Q: The target is a bacterial acyl carrier protein: MSSKETIRSFFGPELENNRVENGDSLLMAGIIDSLKMMDLITFLEKEFDVSIGDDELMPENFDSIEAIDAFILEKKAA

The starting antibody Fv is: VH: QVQLVQSGSELKKPGASVRISCKASGYKSTGYLSNWVRQAPGQGLEWMGWIASVFQIPTYAQAFTGRFVFSLDTSVNTAYLQINSLEAGDTAVYYCARLRHGERIPMAYWGQGTLVTVSS VL: QSALTQPPSASGSPGQSVTISCTGTSSDIGGYDSVSWYQQHPGSAPKLIIYEVSKRPSGVPDRFSGSKSGNTASLTVSGLQAEDEADYYCSSLTSGNKIVFGGGTKLTVL

Co-folded model of the target and the binder:
Amino acid sequence: MSSKETIRSFFGPELENNRVENGDSLLMAGIIDSLKMMDLITFLEKEFDVSIGDDELMPENFDSIEAIDAFILEKKAA
Amino acid sequence: QVQLVQSGSELKKPGASVRISCKASGYKSTGYLSNWVRQAPGQGLEWMGWIASVFQIPTYAQAFTGRFVFSLDTSVNTAYLQINSLEAGDTAVYYCARLRHGERIPMAYWGQGTLVTVSS
Amino acid sequence: QSALTQPPSASGSPGQSVTISCTGTSSDIGGYDSVSWYQQHPGSAPKLIIYEVSKRPSGVPDRFSGSKSGNTASLTVSGLQAEDEADYYCSSLTSGNKIVFGGGTKLTVL
């Protein structure tokens, strides 16, 4: 699976049911809340073998599938 | 291991503001929720809301959507509760509490409480 | 508003068992497996003793047990000891990703 497909799999069918595209805001689409975001961070760290700092928890990094994918790519390149 | 230390008691007049701090140590989770819980004298526990470290987005219980402001300073692992336009009814002990990493919605770690007294 | 109803008091003798109820709705206890119980001694911060309905944190004795059926959660304290005398609060996740507490139960050990 591609990294975007892997990231989408965390959310399950809710993305398709709500027509959420990779560039759409997860918060504005009602897909993610504070609890689910915490689970997402744990999933990303485990799945991609990265460490995510508190200072990196910003909307530009996590509010869309595209943003998450780009953030993970940068973490792995560094 | 995990310790939440709150700022000291406050004596304030109506109309003033107060800011309570809650500094965490030994906490190893990246994503966390910092809860605030109020307990008026002789009363039960009242959940005020939480602020998530992710996007630093607060969620307030309905009774606390006005004069109460949650914030975080993640650089010093500290959560803040600001209460504006203090009223006598704000006299209470205010607790911070955090969930344990990987667990869903328990308040596993509690601060010692901060007494705020509002009197003329 | 408190959506969770607890009896205001409960009592038992040393060595007995006491069960404290916590009744909510399908929007909280009935809809989520997020019931927690907190013990509070006078002058102290609350302490988590049960989470996710029935799980005990490390260091909590196994004489504390939790369960739920429908919209009612229960905390059972068996083998009562003097130090169990405290206030007990239930809590649950509710709709809108919010938390509600019960009104609390004062447990007296006679």

A: Every structure and change in binding described here is predicted, not measured.

Q: With each chain numbered sequentially, what does VH Ile57Leu in CDR-H2 do?

A: It is predicted to be harmless, and the parent sequence, the best design so far, stays as it is. Isoleucine rests against target Leu27, while leucine only grazes target Leu27 and Ser34. Either aliphatic shape seems acceptable here.

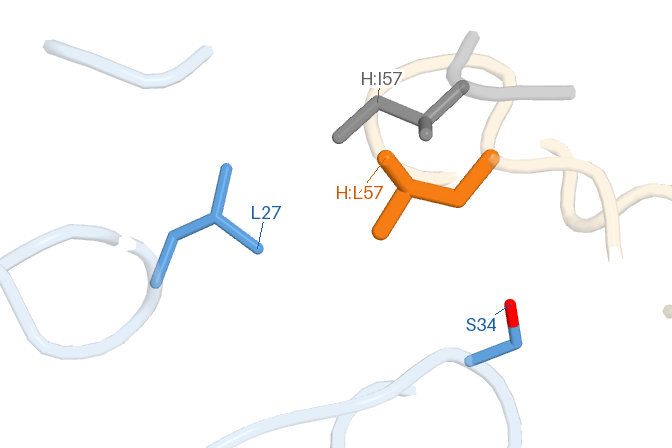
VH Ile57Leu near target Leu27 and Ser34, with the old side chain gray, the new one orange and target residues blue. Here and below, any dashes link polar atoms that lie close in one sampled model; the description keeps to bonds found in a majority of the models.

Q: What about VH Gly31Leu/Ala52Gly/Ile57Leu?

A: The modelled interaction gets stronger, and this candidate becomes the parent sequence. In CDR-H1, where glycine hardly reached the target, VH Leu31 lies against the hydrophobic target residues Met38, Ile41 and Leu57. In CDR-H2, Gly52 gives up alanine's packing against target Ser34, while VH Leu57 meets target Leu27 and forms a backbone hydrogen bond to Ser34. VH Thr30 also shifts its hydrogen bond from the backbone of target Ile52 to target Asp54. Covering a greasy patch and making room for Ser34 may both help, but no single replacement can take the credit.

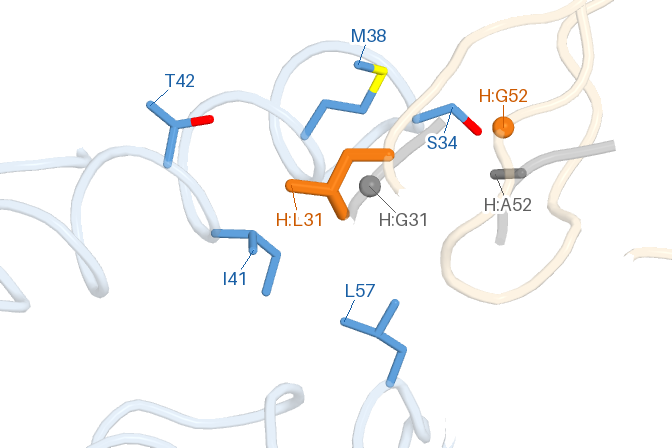
VH Gly31Leu and Ala52Gly with target Ser34, Met38, Ile41, Thr42 and Leu57.

Q: How does VH Leu33Ile in CDR-H1 fare?

A: It is computed to be unfavorable. Both isomers contact target Ser34, Leu35 and Met38, but the hydrogen bonds from VH Thr30 to target Asp54 and from VH Leu57 to target Ser34 disappear. Branching closer to the backbone may nudge the loops out of position.

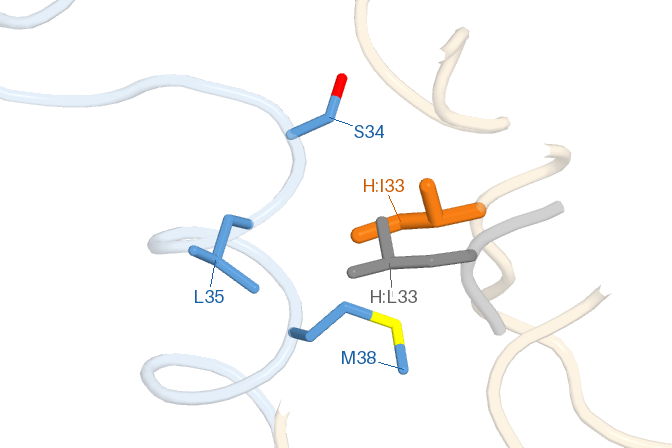
VH Leu33Ile with target Ser34, Leu35 and Met38.

Q: And VH Phe55Tyr in CDR-H2?

A: This candidate is less likely to bind, by the model. Phenylalanine sits against target Met37 and Pro59, whereas tyrosine cannot be placed reliably. Its hydroxyl may suit that nonpolar surface poorly, though there are no dependable contacts to show it.

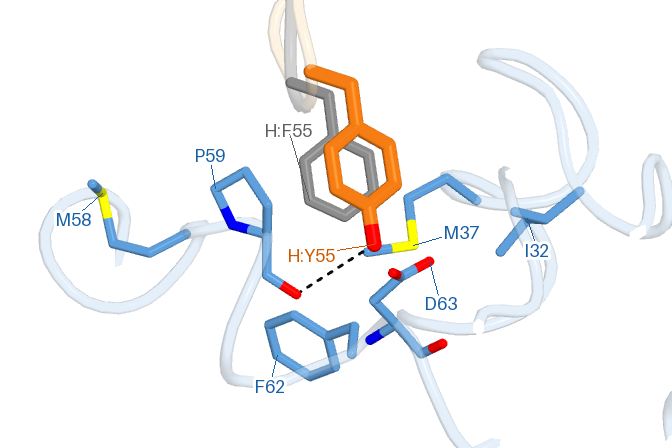
VH Phe55Tyr with target Ile32, Met37, Pro59 and Phe62.

Q: What happens with VH Phe55Leu?

A: Predicted binding is about the same, so the parent sequence keeps phenylalanine. Leucine holds on to target Met37 and touches Asp33 in place of Pro59. A hydrophobic side chain apparently does not need a ring to serve here.

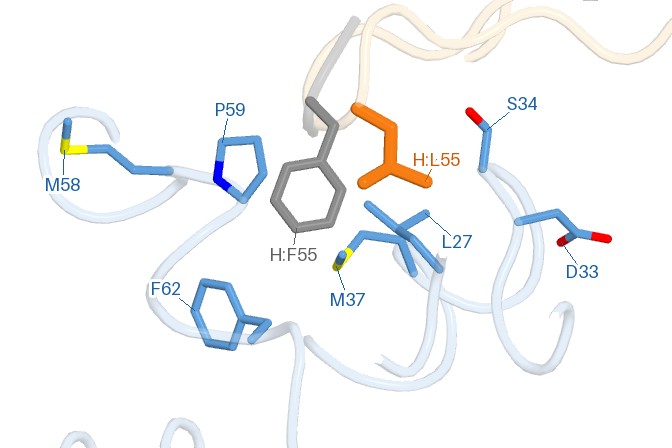
VH Phe55Leu with target Asp33, Met37 and Pro59.

Q: What does VH Leu99Asn do in CDR-H3?

A: It is predicted to be helpful and is carried forward. Leucine presses on target Met38, which asparagine only brushes. Meanwhile VH Arg104 gains contact with target Met38 and VH Ile105 with target Leu35, although VH Leu33 loses its own contact with Leu35. Less bulk at position 99 may let the rest of CDR-H3 settle onto the target helix.

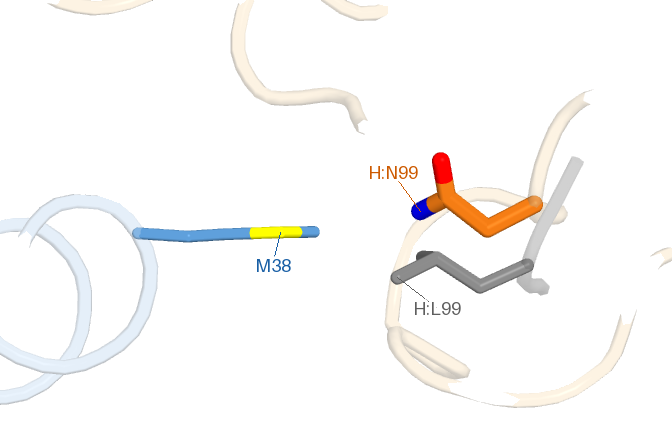
VH Leu99Asn with target Met38.

Q: How about VH Gly52Asn?

A: The modelled interaction gets weaker. Glycine hydrogen-bonds to target Ser34 through its backbone. Asparagine bonds to the backbone of that serine and lies against it and target Met38, and VH Thr59 gains a bond to Ser34 too. These added contacts do not explain the loss, but fitting a side chain here may carry a cost in strain.

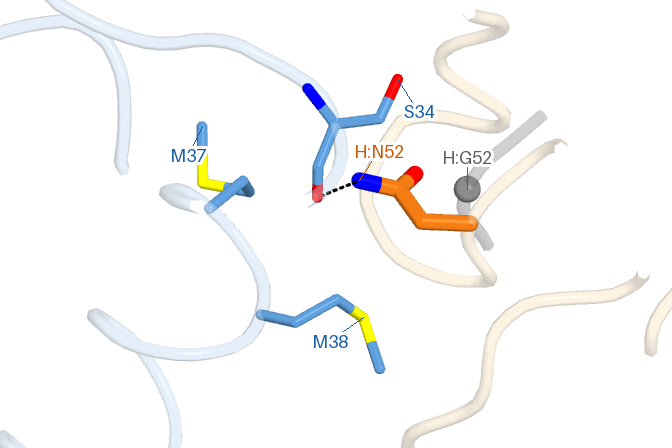
VH Gly52Asn with target Ser34, Met37 and Met38.

Q: What comes of VH Gln56Gly/VH Arg104His/VL Leu93Gly?

A: The combination is predicted to be harmful. VH position 56 has no lasting contact with the target either way. In CDR-H3, His104 turns the salt bridge with target Asp39 into a hydrogen bond, and in CDR-L3, Gly93 loses leucine's contact with target Leu35. VH Phe55 and Leu57 also lose touch with target Asp63 and Leu27, respectively. Lost packing or floppier loops could be responsible, but this candidate cannot separate the three replacements.

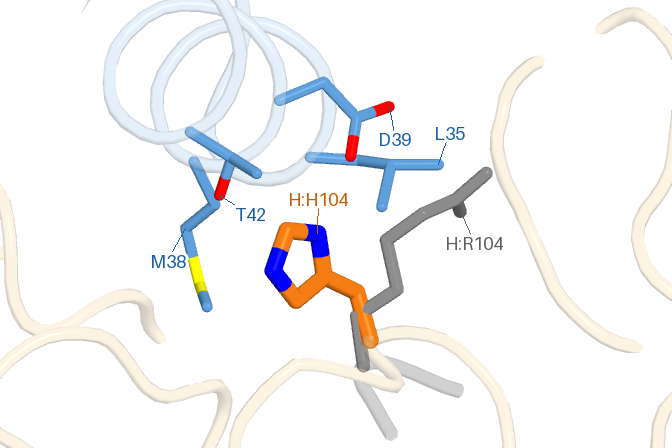
VH Arg104His, one of the combined replacements, with target Leu35, Met38, Asp39 and Thr42.

Q: And VH Arg104His alone?

A: It is computed to be neutral, and arginine stays. Histidine still meets target Met38 and Asp39, loses Leu35, and again makes a hydrogen bond instead of the salt bridge. This suggests that the previous candidate's loss involves one or both of its new glycines.

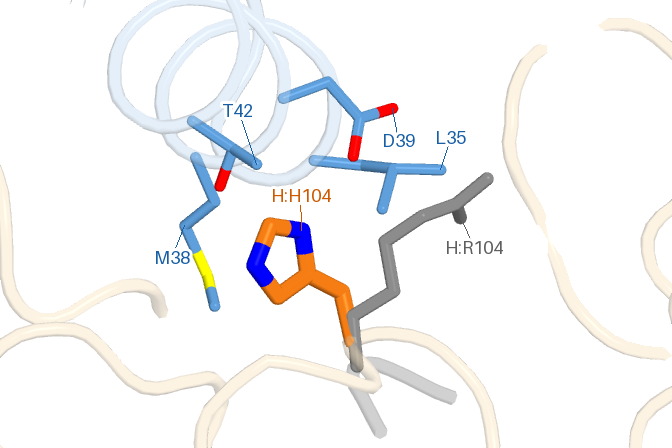
VH Arg104His with target Leu35, Met38, Asp39 and Thr42.

Q: What does VH Phe55Trp do?

A: It makes the design more likely to bind, by the model, and joins the parent sequence. Like phenylalanine in the current parent, tryptophan contacts target Met37, Pro59, Phe62 and Asp63. It trades target Ile32 for Leu27 and Met58, and hydrogen-bonds to the backbone of target Leu57. VH Arg104 also gains bonds to target Thr42 and the Met38 backbone. The indole probably suits this site because it pairs a broad nonpolar face with a well-placed NH donor.

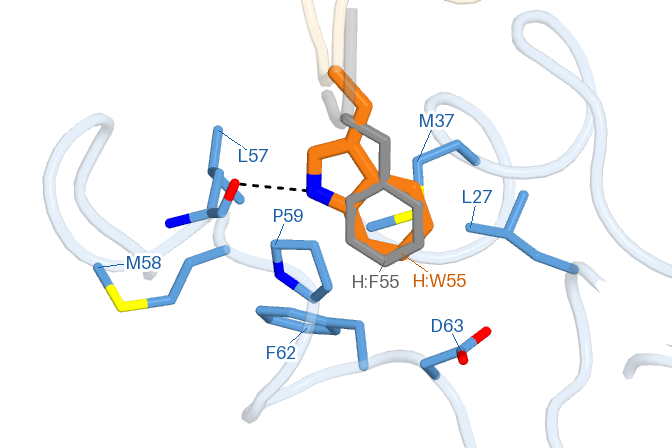
VH Phe55Trp with target Leu27, Met37, Leu57, Met58, Pro59 and Phe62.

Q: What is the result of VH Gly52Lys?

A: It is computed to be strongly unfavorable. Glycine makes its backbone bond to target Ser34, but the model finds no trustworthy arrangement for lysine. A long, charged side chain probably has no room so near the helix.

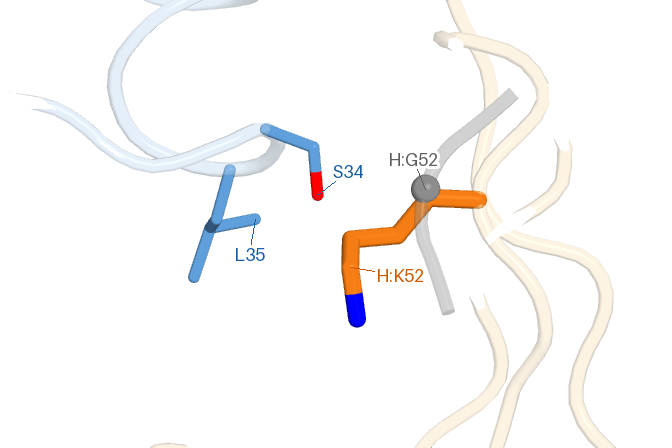
VH Gly52Lys with target Ser34 and Leu35.

Q: And VH Gly52Tyr?

A: The modelled interaction gets much weaker. Tyrosine reaches target Ser34, Met37, Met38 and Ile41, but the backbone bond to Ser34 is gone. VH Leu31 loses target Ile41, VH Leu33 loses target Ser34, and VH Arg104 loses its bond to the target Met38 backbone. The ring seems to win its contacts by displacing its neighbors.

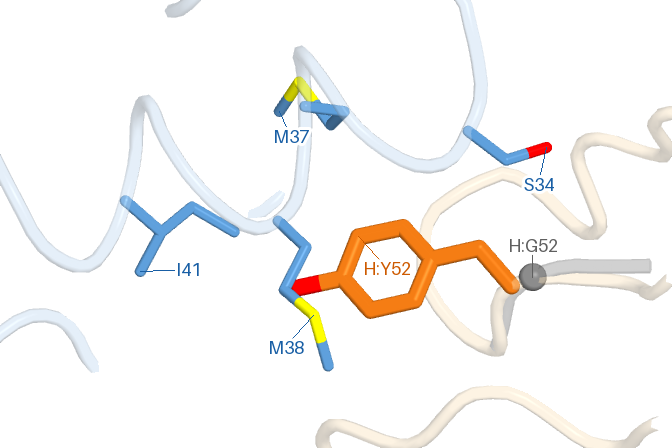
VH Gly52Tyr with target Ser34, Met37, Met38 and Ile41.

Q: How does VH Leu33Ile do now that the parent sequence has VH Trp55 and Asn99?

A: Here it is predicted to be very harmful. Isoleucine keeps leucine's contacts with target Ser34 and Met38 and adds Leu35, so the contacts do not account for the drop. With losses in both backgrounds, leucine's particular shape appears to matter.

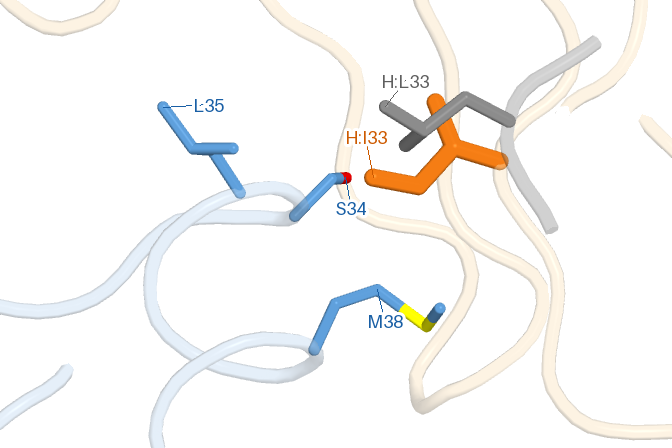
VH Leu33Ile beside target Ser34, Leu35 and Met38.

Q: What about VH Leu31Phe/Leu57Phe/Arg104Ser?

A: By the model, this candidate is far less likely to bind. In the parent sequence, VH Leu31 touches target Ile41, VH Leu57 meets target Leu27, Asp33 and Ser34, and VH Arg104 spans target Leu35, Met38, Asp39 and Thr42. None of the new residues can be positioned with confidence. The rings may be too bulky, but the blame cannot be assigned to any one replacement.

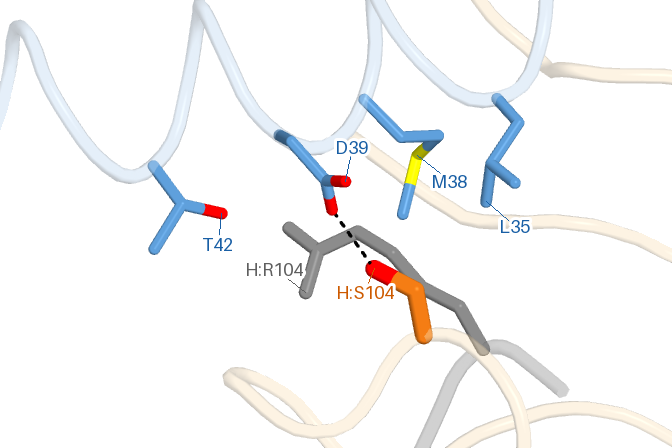
VH Arg104Ser with target Leu35, Met38, Asp39 and Thr42.

Q: What happens with VH Leu57Arg?

A: That replacement is computed to be highly unfavorable. Leucine lies against target Leu27 and Asp33, with its backbone bonded to Ser34, while arginine's placement is uncertain. Despite the nearby aspartate, this spot seems to prefer a compact hydrophobic group to a long, positive one.

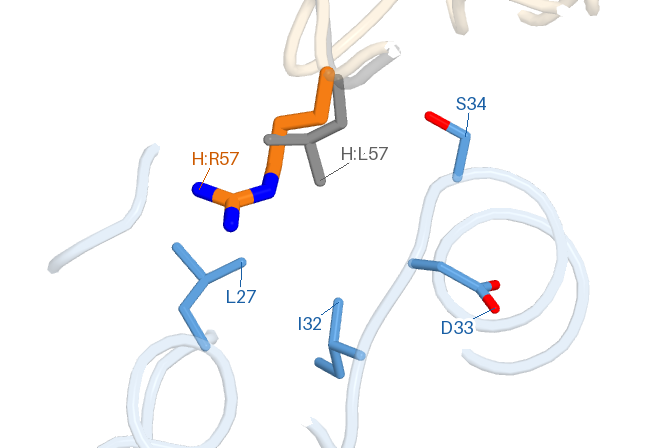
VH Leu57Arg laid onto the parent sequence's pose, with target Leu27, Ile32, Asp33 and Ser34.

Q: And VH Arg104Thr?

A: It is predicted to be harmless, leaving the parent sequence unchanged. Threonine keeps the packing against target Leu35 and Met38, without arginine's salt bridge to Asp39 or its hydrogen bonds to Met38 and Thr42. Those polar links may bring little net gain, perhaps because water competes for the same groups.

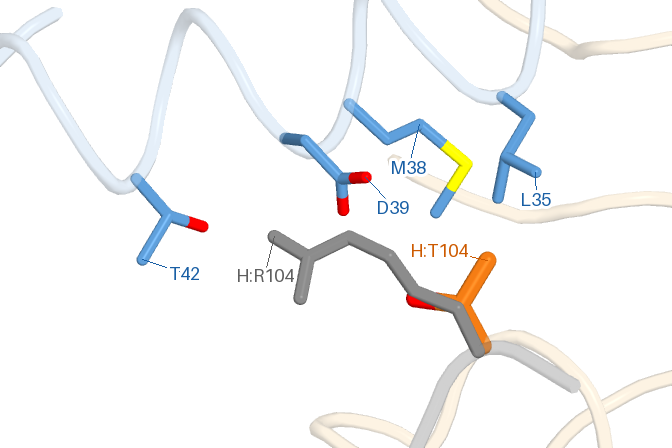
VH Arg104Thr with target Leu35, Met38, Asp39 and Thr42.

Q: What does VH Asn99Ala do?

A: It is computed to be favorable and enters the parent sequence. Asparagine only skims target Met38, and alanine makes no persistent target contact. VH Leu33 regains target Leu35, while VH Leu57 loses target Asp33. The benefit is probably indirect, since each step down in size at position 99 may give the neighbors more room.

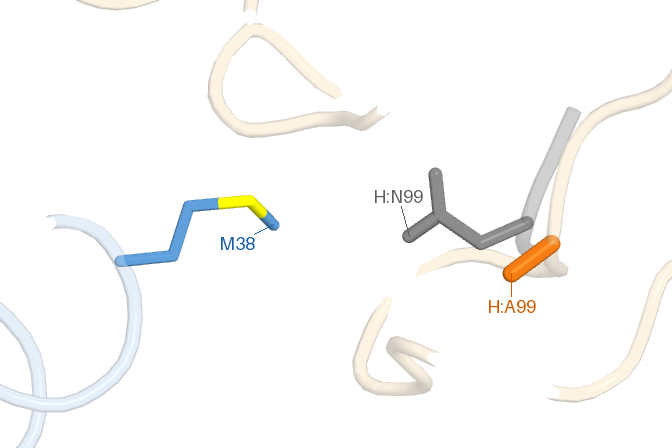
VH Asn99Ala with target Met38.

Q: How does VH Gly52Arg fare?

A: The modelled interaction gets far weaker. Where glycine bonds to target Ser34 through its backbone, arginine has no reliable placement. As with asparagine, lysine and tyrosine, crowding is a likely reason.

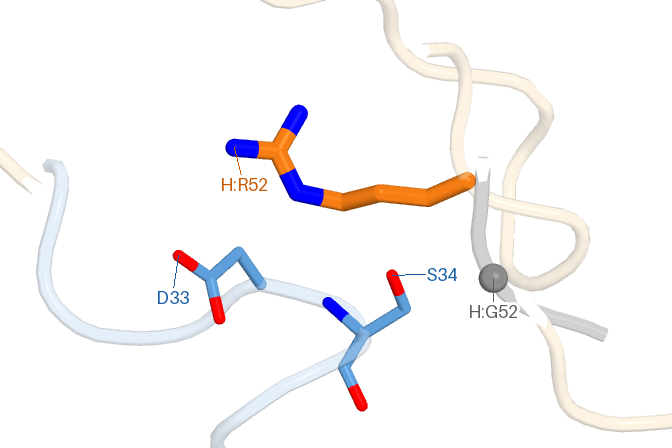
VH Gly52Arg with target Asp33 and Ser34.

Q: Which design is best overall?

A: It carries VH Gly31Leu/Ala52Gly/Phe55Trp/Ile57Leu/Leu99Ala, with VL unchanged. By the model it is far more likely to bind than the starting design, and its interface is predicted with confidence.

Its sequence is: VH: QVQLVQSGSELKKPGASVRISCKASGYKSTLYLSNWVRQAPGQGLEWMGWIGSVWQLPTYAQAFTGRFVFSLDTSVNTAYLQINSLEAGDTAVYYCARARHGERIPMAYWGQGTLVTVSS VL: QSALTQPPSASGSPGQSVTISCTGTSSDIGGYDSVSWYQQHPGSAPKLIIYEVSKRPSGVPDRFSGSKSGNTASLTVSGLQAEDEADYYCSSLTSGNKIVFGGGTKLTVL

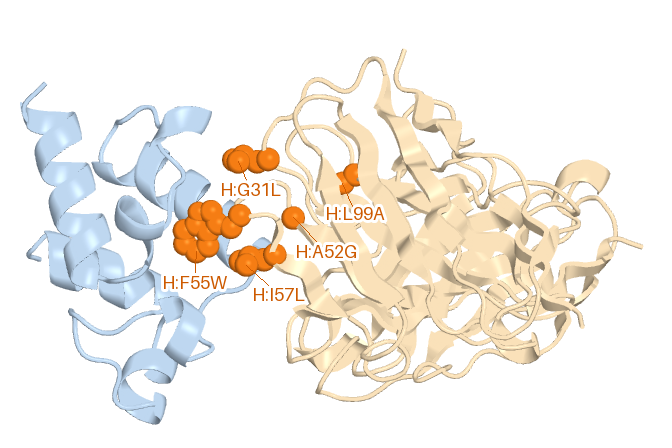
The whole final complex, with the target pale blue, the binder pale orange and side chains that differ from the start as orange spheres.

Q: So what does this target want from a binder?

A: The predictions favor a close, mostly hydrophobic fit around the target helix running from Ser34 to Thr42. VH Leu31 and Leu33 cover target Met38, with Leu31 also reaching Ile41. VH Leu33, Trp50 and Ile105 and VL Leu93 surround target Leu35. At VH position 55, tryptophan is the best of the residues tried, covering target Met37, Pro59 and Phe62 and bonding to the target backbone. VH position 57 suits leucine or isoleucine beside target Leu27.

They also favor leaving space, with glycine at VH position 52 and a small residue such as alanine at VH position 99. The backbones of VH Gly52 and Leu57 hydrogen-bond to target Ser34, while VH Thr30 and VL Asn97 bond to target Asp54 and Asp33, respectively. VH position 104 accepts arginine, histidine or threonine, so its salt bridge appears optional.

In VH, the predictions argue against larger side chains at 52, isoleucine at 33, tyrosine at 55 and arginine at 57. They also caution against a replacement that adds contacts of its own at its neighbors' expense.